Client: The target is the YtzH-like protein from Virgibacillus: MLTVNDQLTVLHDILTEQSEECCGDINEYKQIKRIIQTLMANESITDEELLSLLPEIYNYGIQGEQAQNLEEHVTTNKGNIETWTSHIIQSNLE

The starting antibody Fv, numbered sequentially along each chain, is: VH: EVQLVQSGAEVKKPGSSVKVSCKASGYTFTSHAIHWVRQAPGQGLEWIGYIFTKNGNTKYAQKFQGRVTLTSDKSTSTAYMELSSLRSEDTAVYYCARLPPRQLAIAVWGQGTTVTVSS VL: DIQMTQSPSSLSASVGDRVTITCRASEHIVFALSWYQQKPGKVPKLLIYNIKKLHEGVPSRFSGSGSGTDFTLTISSLQPEDVATYYCQHYWLVPPTFGQGTRLEIK

Structure prediction before any mutation:
Amino acid sequence: MLTVNDQLTVLHDILTEQSEECCGDINEYKQIKRIIQTLMANESITDEELLSLLPEIYNYGIQGEQAQNLEEHVTTNKGNIETWTSHIIQSNLE
Amino acid sequence: EVQLVQSGAEVKKPGSSVKVSCKASGYTFTSHAIHWVRQAPGQGLEWIGYIFTKNGNTKYAQKFQGRVTLTSDKSTSTAYMELSSLRSEDTAVYYCARLPPRQLAIAVWGQGTTVTVSS
Amino acid sequence: DIQMTQSPSSLSASVGDRVTITCRASEHIVFALSWYQQKPGKVPKLLIYNIKKLHEGVPSRFSGSGSGTDFTLTISSLQPEDVATYYCQHYWLVPPTFGQGTRLEIK
């Protein structure tokens, strides 16, 4: 079983890689959704600001699975990804 | 015991402003956001906004954008809601509230502050 | 913004009845759907969070279910103290919004 820290690290790495390399794939979006579902079902997140962002990240995953233009989906969300990854990093330092 | 204690009832004239306080106790004030919700007489619950007390970040419902300001004071563990350009439709009970740990739901409510706007 | 529409707007039932209240969201909600009870003159009280999880201290006759856009609060055997207005709320996206409420009375 992955720890909360491990799950957040995987989430951070997927999001960062998508932002830096401009393309996601359907398996990455499915993995984002699974991580968020696990974090929320297990009530694993204590940082309330990060907790309030989890539904946004999940929705990004849903939209990525359905996106016709995968590059555009990432580029449209670059500002959001920066916000999400920043909060993930801050949560893990504690 | 977690408590949120609000300031007393206010009677205001149209066009003025009101500032409601919410003093928190029984937990680390900076570990949770403070949410604000109102309820007009005989009506349902309406979310106004929140403030993350750690860093001052706020979000407001679109309806209140431009008229509401949420602030907090870490040294007194107190959150504030200021609503300006008051109208009779702003007559309501105003609640501050807090989420429980790790959940996106509201579990802790202040006692409410009645704000009456009348000429 | 996600709109939450409750039905019925009001409801009368007898003690011991099974009561259902529904909440429909304008968009899909995966988690973060909660139910509140508000008695006259009192502050709201959390009953159910995360669709079906019972908040501490809430009687087990209350339960939540649903997925997607359709959610249900059920009271398995209505008690006199359950007279209240019930609200659903999502916190799936900001702004978190409430349903308009369902007033429950005893016949």
């Amino acid at each position: 079983m992955l720890t909360v820290n491990d799950q957040l690290t995987v989430l951070h790495d997927i999001l960062t890689e998508q932002s830096e390399e401009c393309c996601g794939d359907i398996n990455e979006y499915k993995q984002i959704k699974r991580i968020i579902q696990t974090l929320m079902a297990n009530e694993s997140i204590t940082d309330e600001e990060l907790l309030s962002l989890l539904p946004e990240i999940y929705n990004y995953g849903i939209q990525g699975e359905q996106a016709q233009n995968l590059e555009e989906h990432v580029t449209t969300n670059k500002g959001n990804i920066e916000t999400w990854t920043s909060h993930i990093i801050q949560s893990n330092l504690e | 015991e977690v408590q949120l204690v609000q300031s007393g009832a206010e009677v205001k004239k149209p066009g003025s402003s009101v500032k409601v306080s919410c003093k928190a106790s029984g937990y680390t004030f900076t570990s949770h956001a403070i949410h604000w919700v109102r309820q007009a007489p005989g009506q349902g619950l309406e979310w106004i906004g929140y403030i993350f007390t750690k860093n001052g970040n706020t979000k407001y419902a679109q309806k209140f954008q431009g008229r509401v300001t949420l602030t907090s004071d870490k040294s007194t563990s107190t959150a504030y809601m200021e609503l300006s350009s008051l109208r009779s439709e702003d007559t309501a009970v105003y609640y501050c509230a807090r989420l429980p740990p790790r959940q996106l739901a509201i579990a802790v409510w202040g006692q409410g502050t009645t704000v009456t706007v009348s000429s | 913004d996600i709109q939450m529409t409750q039905s019925p707007s009001s409801l009368s039932a007898s003690v011991g009845d099974r009561v259902t209240i529904t909440c429909r969201a304008s968009e899909h909600i995966v988690f973060a759907l909660s139910w509140y009870q508000q008695k006259p003159g009192k502050v709201p009280k959390l009953l159910i969070y995360n669709i079906k999880k019972l908040h501490e201290g809430v009687p087990s006759r209350f339960s939540g279910s649903g997925s997607g856009t359709d959610f249900t609060l059920t009271i398995s055997s209505l008690q006199p103290e359950d007279v209240a207005t019930y609200y659903c709320q999502h916190y799936w996206l900001v702004p978190p919004t409430f349903g308009q409420g369902t007033r429950l009375e005893i016949k």

Consultant: All structures and binding effects discussed here are predicted by computation, not measured in a laboratory.

Client: Is my colleague right that light p.Val30Phe binds more poorly than the starting design?

Consultant: Yes, predicted binding is far poorer. Light Val30, in CDR-L1, rests against target Tyr58, and with phenylalanine no reliable pose emerges. The ring may be too bulky for that spot. The starting design remains the parent.

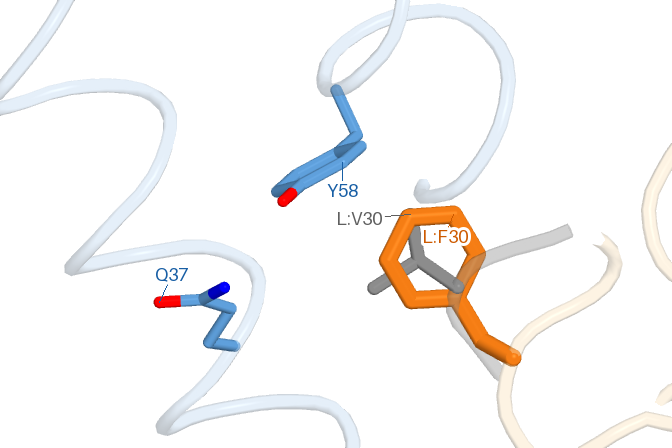
Light p.Val30Phe beside target Gln37 and Tyr58, with the old side chain gray, the new one orange and target residues blue. The close-ups each come from a single predicted structure, whose polar contacts are dashed; a bond that most other predictions lack is treated as absent in the text.

Client: Would heavy p.Pro101Ser make a stronger or weaker binder?

Consultant: Weaker, by prediction. Neither residue at this CDR-H3 position keeps a hold on the target, but the pose moves. Heavy Arg102 leaves target Glu43 and Thr46 for Met40, and heavy Leu99 loses target Glu48. Proline's rigidity probably holds its neighbours in place.

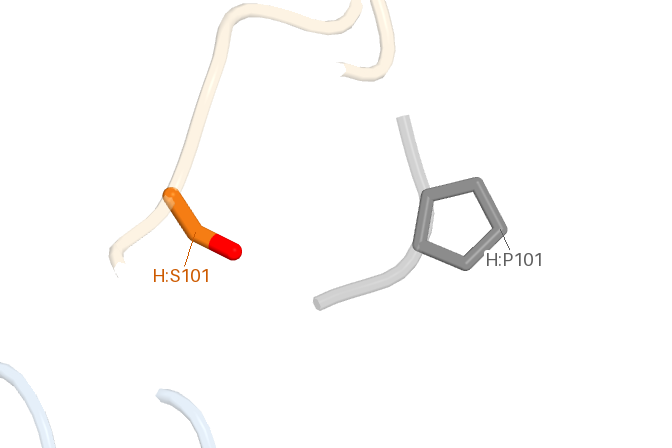
Heavy p.Pro101Ser, with the old binder laid onto the new pose and no target residue near enough to draw.

Client: Consider heavy p.Arg102Lys. Does it raise, lower or preserve binding?

Consultant: It preserves predicted binding. Lysine lies against target Glu43 and Thr46 as arginine does, though heavy Lys54 loses its salt bridge to target Glu94. Either long, positive side chain seems to suit this acidic loop. With no gain, the parent keeps arginine.

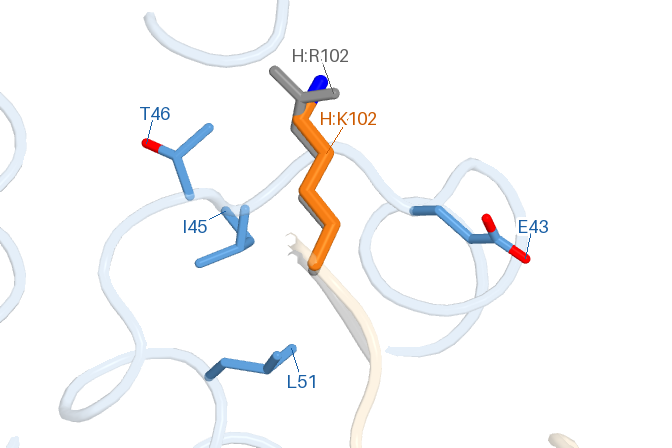
Heavy p.Arg102Lys with target Glu43, Ile45, Thr46 and Leu51.

Client: Does heavy p.Leu104Met sacrifice binding strength?

Consultant: Yes, a great deal of it in the prediction. Heavy Leu104, in CDR-H3, sits on target Leu51 and Pro55, while the mutant has no convincing placement. Methionine is also hydrophobic, so that property alone appears insufficient.

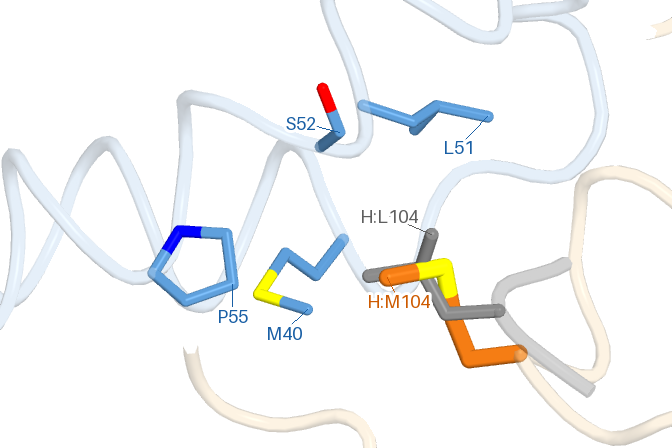
Heavy p.Leu104Met with target Met40, Leu51, Ser52 and Pro55.

Client: Is light p.Tyr91Lys bad news for binding?

Consultant: Yes, the prediction is very bad news. Light Tyr91, in CDR-L3, only grazes target Ser52 and Pro55, yet lysine leaves the docking uncertain. Such faint contacts hardly explain this, but the ring may support the surrounding loops.

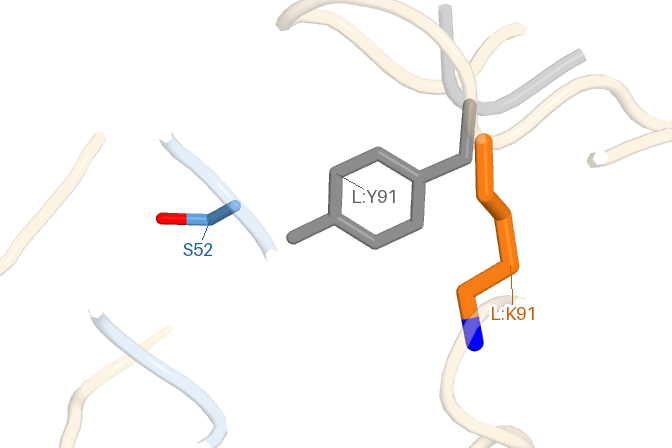
Light p.Tyr91Lys near target Ser52.

Client: My colleague thinks heavy p.Tyr50Leu binds more poorly than the parent. Is that true?

Consultant: No, computed binding is comparable. This CDR-H2 tyrosine just brushes target Ser52, and leucine makes no lasting contact. Heavy His35 gains a hydrogen bond to target Glu48, while heavy Leu104 loses target Pro55. The ring seems dispensable, but the swap is not adopted.

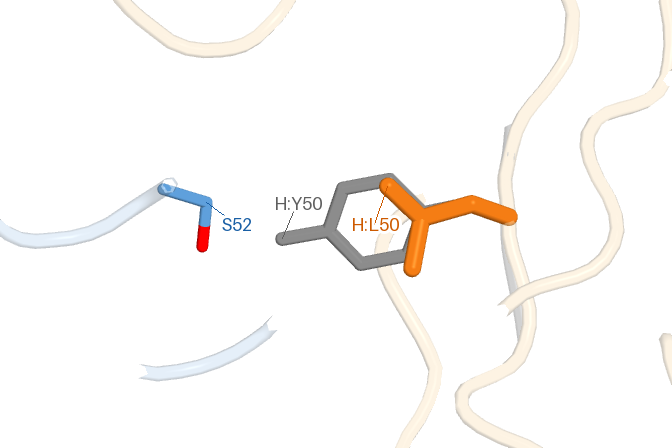
Heavy p.Tyr50Leu near target Ser52.

Client: With heavy p.Leu104Tyr, would you call the binder stronger or weaker?

Consultant: Much weaker, as modelled. Leucine's fit against target Leu51 and Pro55 gives way to no dependable pose at all. A large, rigid ring is probably hard to accommodate against this helix.

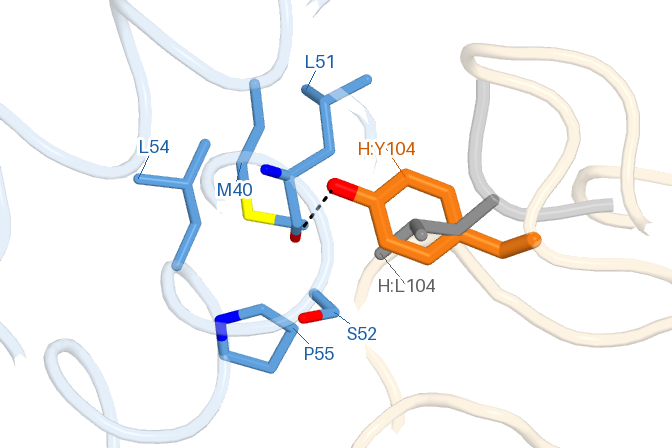
Heavy p.Leu104Tyr with target Met40, Leu51, Ser52, Leu54 and Pro55.

Client: Take heavy p.Leu104Val. Does binding rise, fall or hold?

Consultant: It is predicted to fall. Valine keeps neither of leucine's contacts, presumably because it is too short. The binder shifts, bringing heavy Arg102 and light Trp92 onto target Met40, while heavy Leu99 and Arg102 give up target Glu48, Glu43 and Thr46.

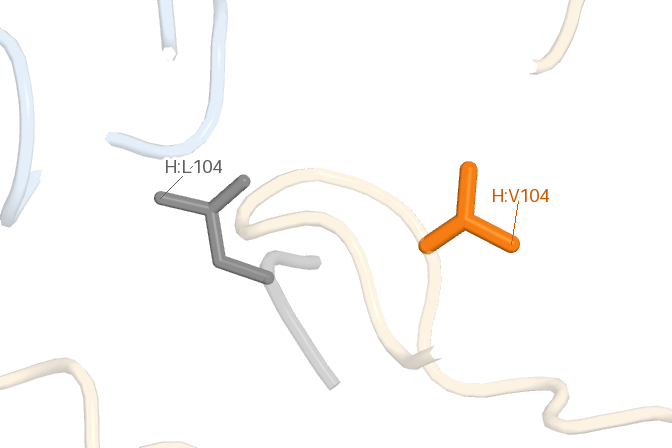
Heavy p.Leu104Val, with the old binder laid onto the new pose and no target residue near enough to draw.

Client: Does heavy p.Pro100Leu cost binding strength?

Consultant: No, predicted strength improves. The proline has no stable target contact, and leucine only skims target Glu48. Elsewhere, heavy Arg102 gains a hydrogen bond to the backbone of target Glu43, light Phe31 reaches target Ala41, and light Trp92 reaches target Met40. Heavy Lys54 loses its salt bridge and heavy Leu104 loses target Pro55. The benefit looks indirect, perhaps because CDR-H3 settles differently without this proline. This mutant becomes the parent.

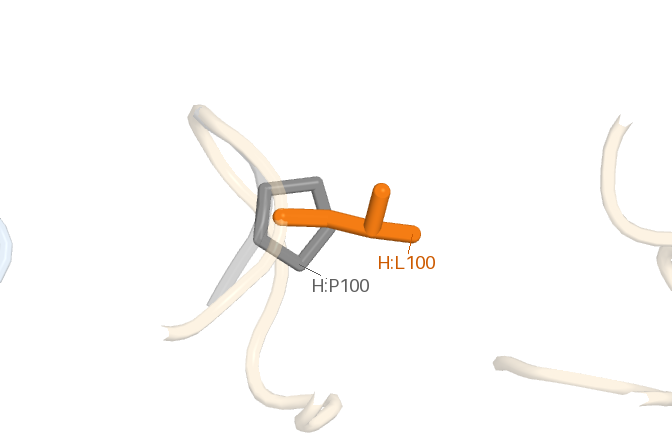
Heavy p.Pro100Leu, with no target residue near enough to draw.

Client: Would heavy p.Ala33Ile be bad news?

Consultant: Yes, predicted binding is far below the new parent's. Heavy Ala33, in CDR-H1, hydrogen-bonds to target Glu48 through its backbone, and the mutant finds no trustworthy pose. Isoleucine has the same backbone, so its bulk probably prevents the close approach.

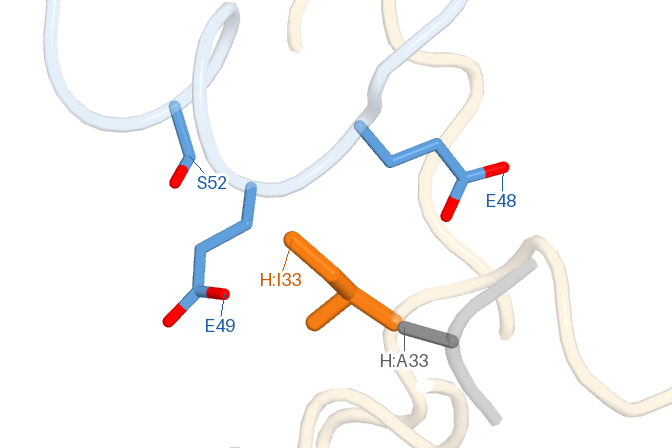
Heavy p.Ala33Ile with target Glu48, Glu49 and Ser52.

Client: Is it true, as my colleague suspects, that heavy p.Asn55His binds more poorly than the parent?

Consultant: Yes, far more poorly in the prediction. Yet histidine keeps this CDR-H2 asparagine's hydrogen bond to target Glu49, and heavy Leu104 regains target Pro55. The contacts do not explain the drop.

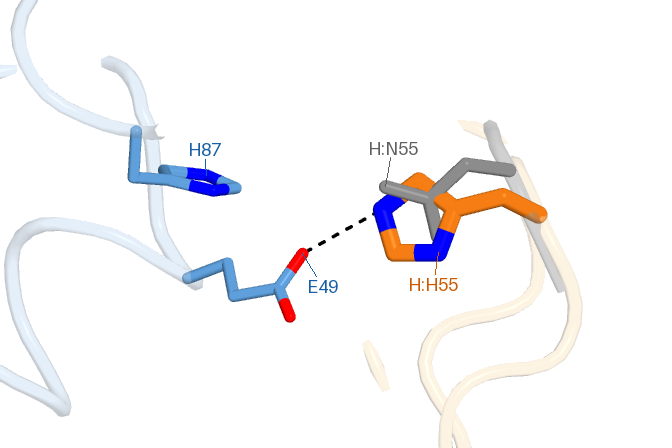
Heavy p.Asn55His with target Glu49 and His87.

Client: Is the binder stronger or weaker with light p.Ala32Tyr?

Consultant: Stronger, by prediction. Alanine at this CDR-L1 position has no steady contact, whereas tyrosine lies against target Met40 and Pro55. Light Asn50 also gains a hydrogen bond to target Glu43, though light Phe31 loses target Ala41. The ring likely covers hydrophobic surface that alanine cannot reach. This is the new parent, and it retains heavy Leu100.

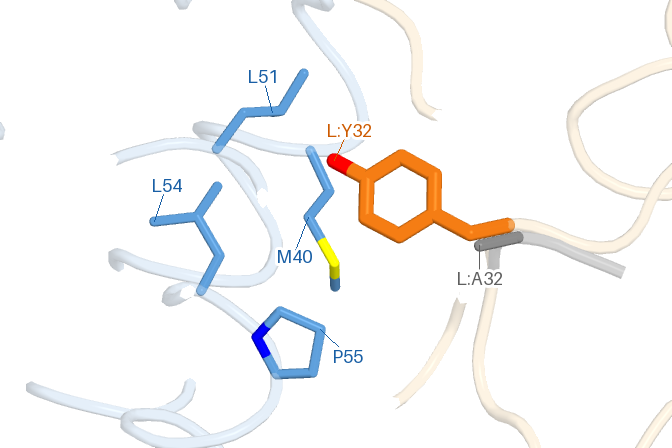
Light p.Ala32Tyr with target Met40, Leu51, Leu54 and Pro55.

Client: Consider heavy p.Leu99Thr. Is binding raised, lowered or preserved?

Consultant: Lowered, the prediction says. Threonine keeps leucine's contact with target Glu48 and adds a hydrogen bond to it. However, heavy His32 loses its own bond to that glutamate, and heavy Arg102 loses its packing against target Glu43 and Ser44. Branching next to the backbone may disturb CDR-H3, outweighing the new bond.

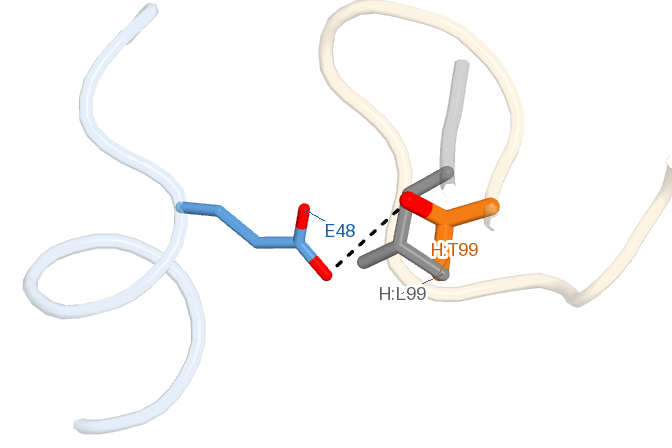
Heavy p.Leu99Thr beside target Glu48.

Client: Does heavy p.Arg102Gly give up binding strength?

Consultant: Yes, modelled strength drops. In this parent, arginine stretches along target residues Glu43 to Thr46 and hydrogen-bonds to the Glu43 backbone. Glycine merely grazes target Leu51. Light Tyr32 also loses target Pro55 and light Asn50 its bond to target Glu43, and a new salt bridge from heavy Lys59 to target Glu56 does not compensate. Given the lysine result, a long side chain seems to matter here.

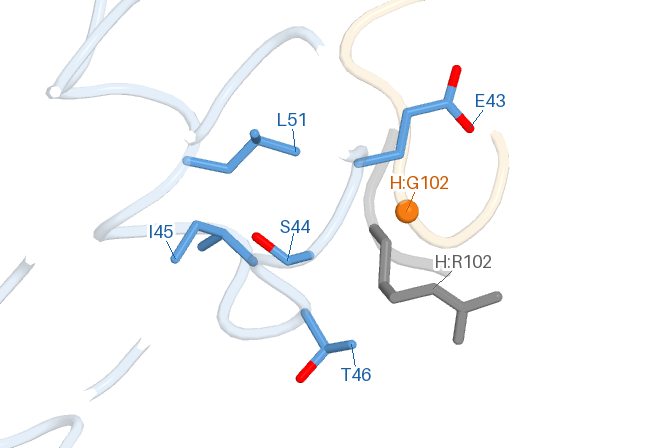
Heavy p.Arg102Gly with target Glu43, Ser44, Ile45, Thr46 and Leu51.

Client: Is heavy p.Leu104Gln bad news for the binder?

Consultant: No, the prediction is neither good nor bad. Leucine now sits on target Leu51 and Ser52, and glutamine keeps the Leu51 contact, so a polar residue can serve. Size alone cannot explain why the similarly long methionine fares badly, though that swap is made in an earlier parent. Leucine stays.

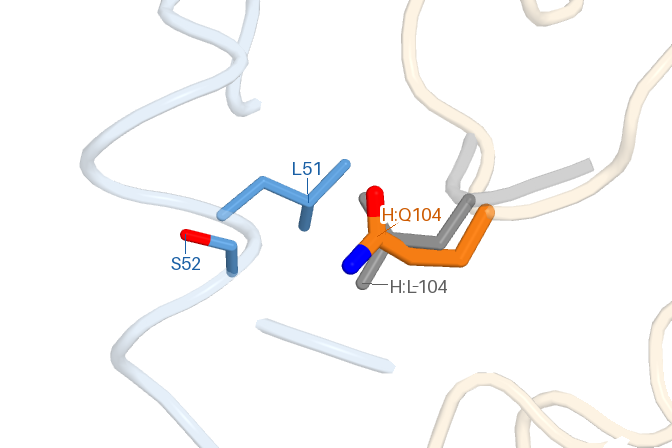
Heavy p.Leu104Gln with target Leu51 and Ser52.

Client: My colleague expects heavy p.Leu99Ile to bind more poorly than the parent. Do you agree?

Consultant: Yes, predicted binding is much poorer. Leucine leans on target Glu48, while its isomer yields no credible pose. Like threonine, isoleucine branches at the beta carbon, which suggests that this shape fits badly at the base of CDR-H3.

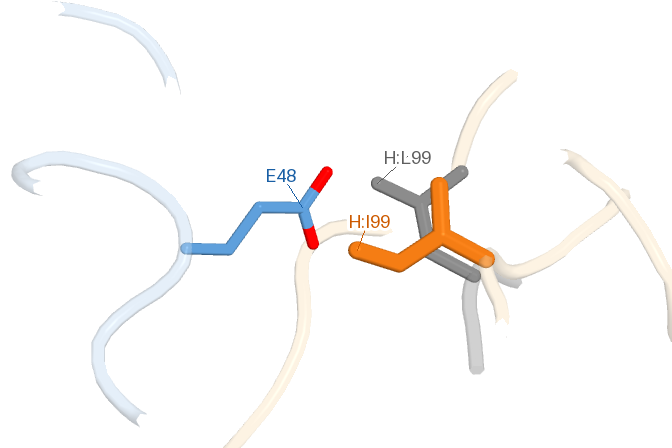
Heavy p.Leu99Ile beside target Glu48.

Client: Would light p.Leu93Ala give a stronger or weaker binder?

Consultant: Neither, as expected binding is about the same. This CDR-L3 leucine touches target Pro55 and Glu56, and alanine lets go of both, so those contacts appear to contribute little. The parent is unchanged.

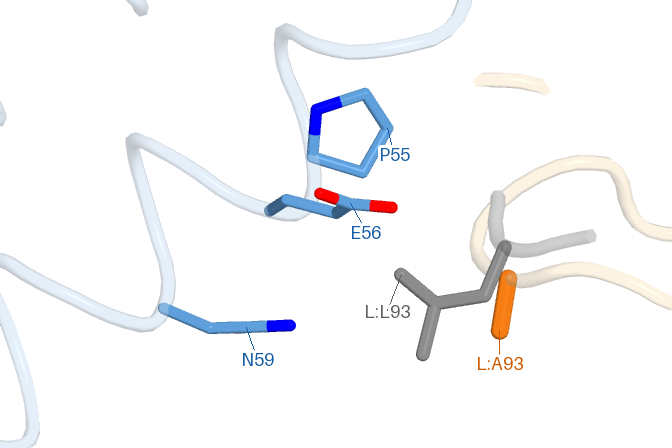
Light p.Leu93Ala with target Pro55, Glu56 and Asn59.

Client: Which design comes out best overall?

Consultant: The one carrying heavy p.Pro100Leu and light p.Ala32Tyr. It is predicted to bind far better than the starting design, with moderate confidence in the modelled interface. Its sequence is: VH: EVQLVQSGAEVKKPGSSVKVSCKASGYTFTSHAIHWVRQAPGQGLEWIGYIFTKNGNTKYAQKFQGRVTLTSDKSTSTAYMELSSLRSEDTAVYYCARLLPRQLAIAVWGQGTTVTVSS VL: DIQMTQSPSSLSASVGDRVTITCRASEHIVFYLSWYQQKPGKVPKLLIYNIKKLHEGVPSRFSGSGSGTDFTLTISSLQPEDVATYYCQHYWLVPPTFGQGTRLEIK

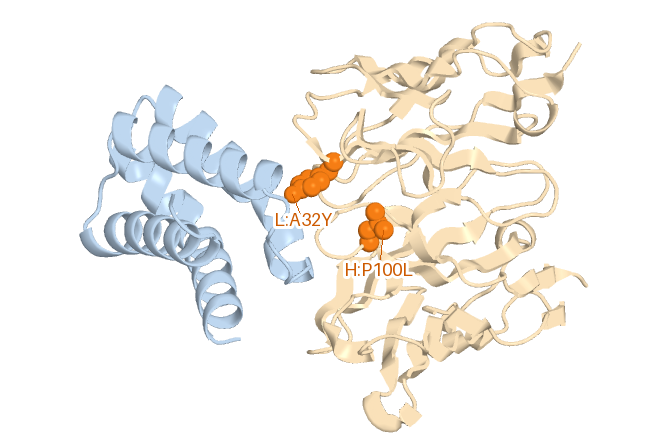
The final complex, with the target pale blue, the binder pale orange and the side chains that differ from the start as orange spheres.

Client: What does this target want from a binder?

Consultant: The predictions favor aromatic cover for its hydrophobic patch and polar partners for its glutamates. Light Phe31, Tyr32 and Trp92 together cover target Met40, Pro55 and Tyr58, with compact light Val30 alongside. Target Glu48 takes hydrogen bonds from heavy His32 and the backbone of small heavy Ala33, and packing from heavy Phe52 and Leu99. Heavy Asn55 and Asn57 bond to target Glu49, and heavy Lys54 pairs with target Glu94 in the final model.

The target's Glu43 loop favors a long, positive residue at heavy 102, joined by heavy Gln103 and light Asn50. Leucine is favored at heavy 100, proline at heavy 101, and leucine or glutamine at heavy 104, facing target Leu51. Heavy 50 and light 93 appear more forgiving.

The predictions argue against extra bulk at light 30 and heavy 33, beta branching at heavy 99, histidine at heavy 55, lysine at light 91, glycine at heavy 102, and methionine, tyrosine or valine at heavy 104.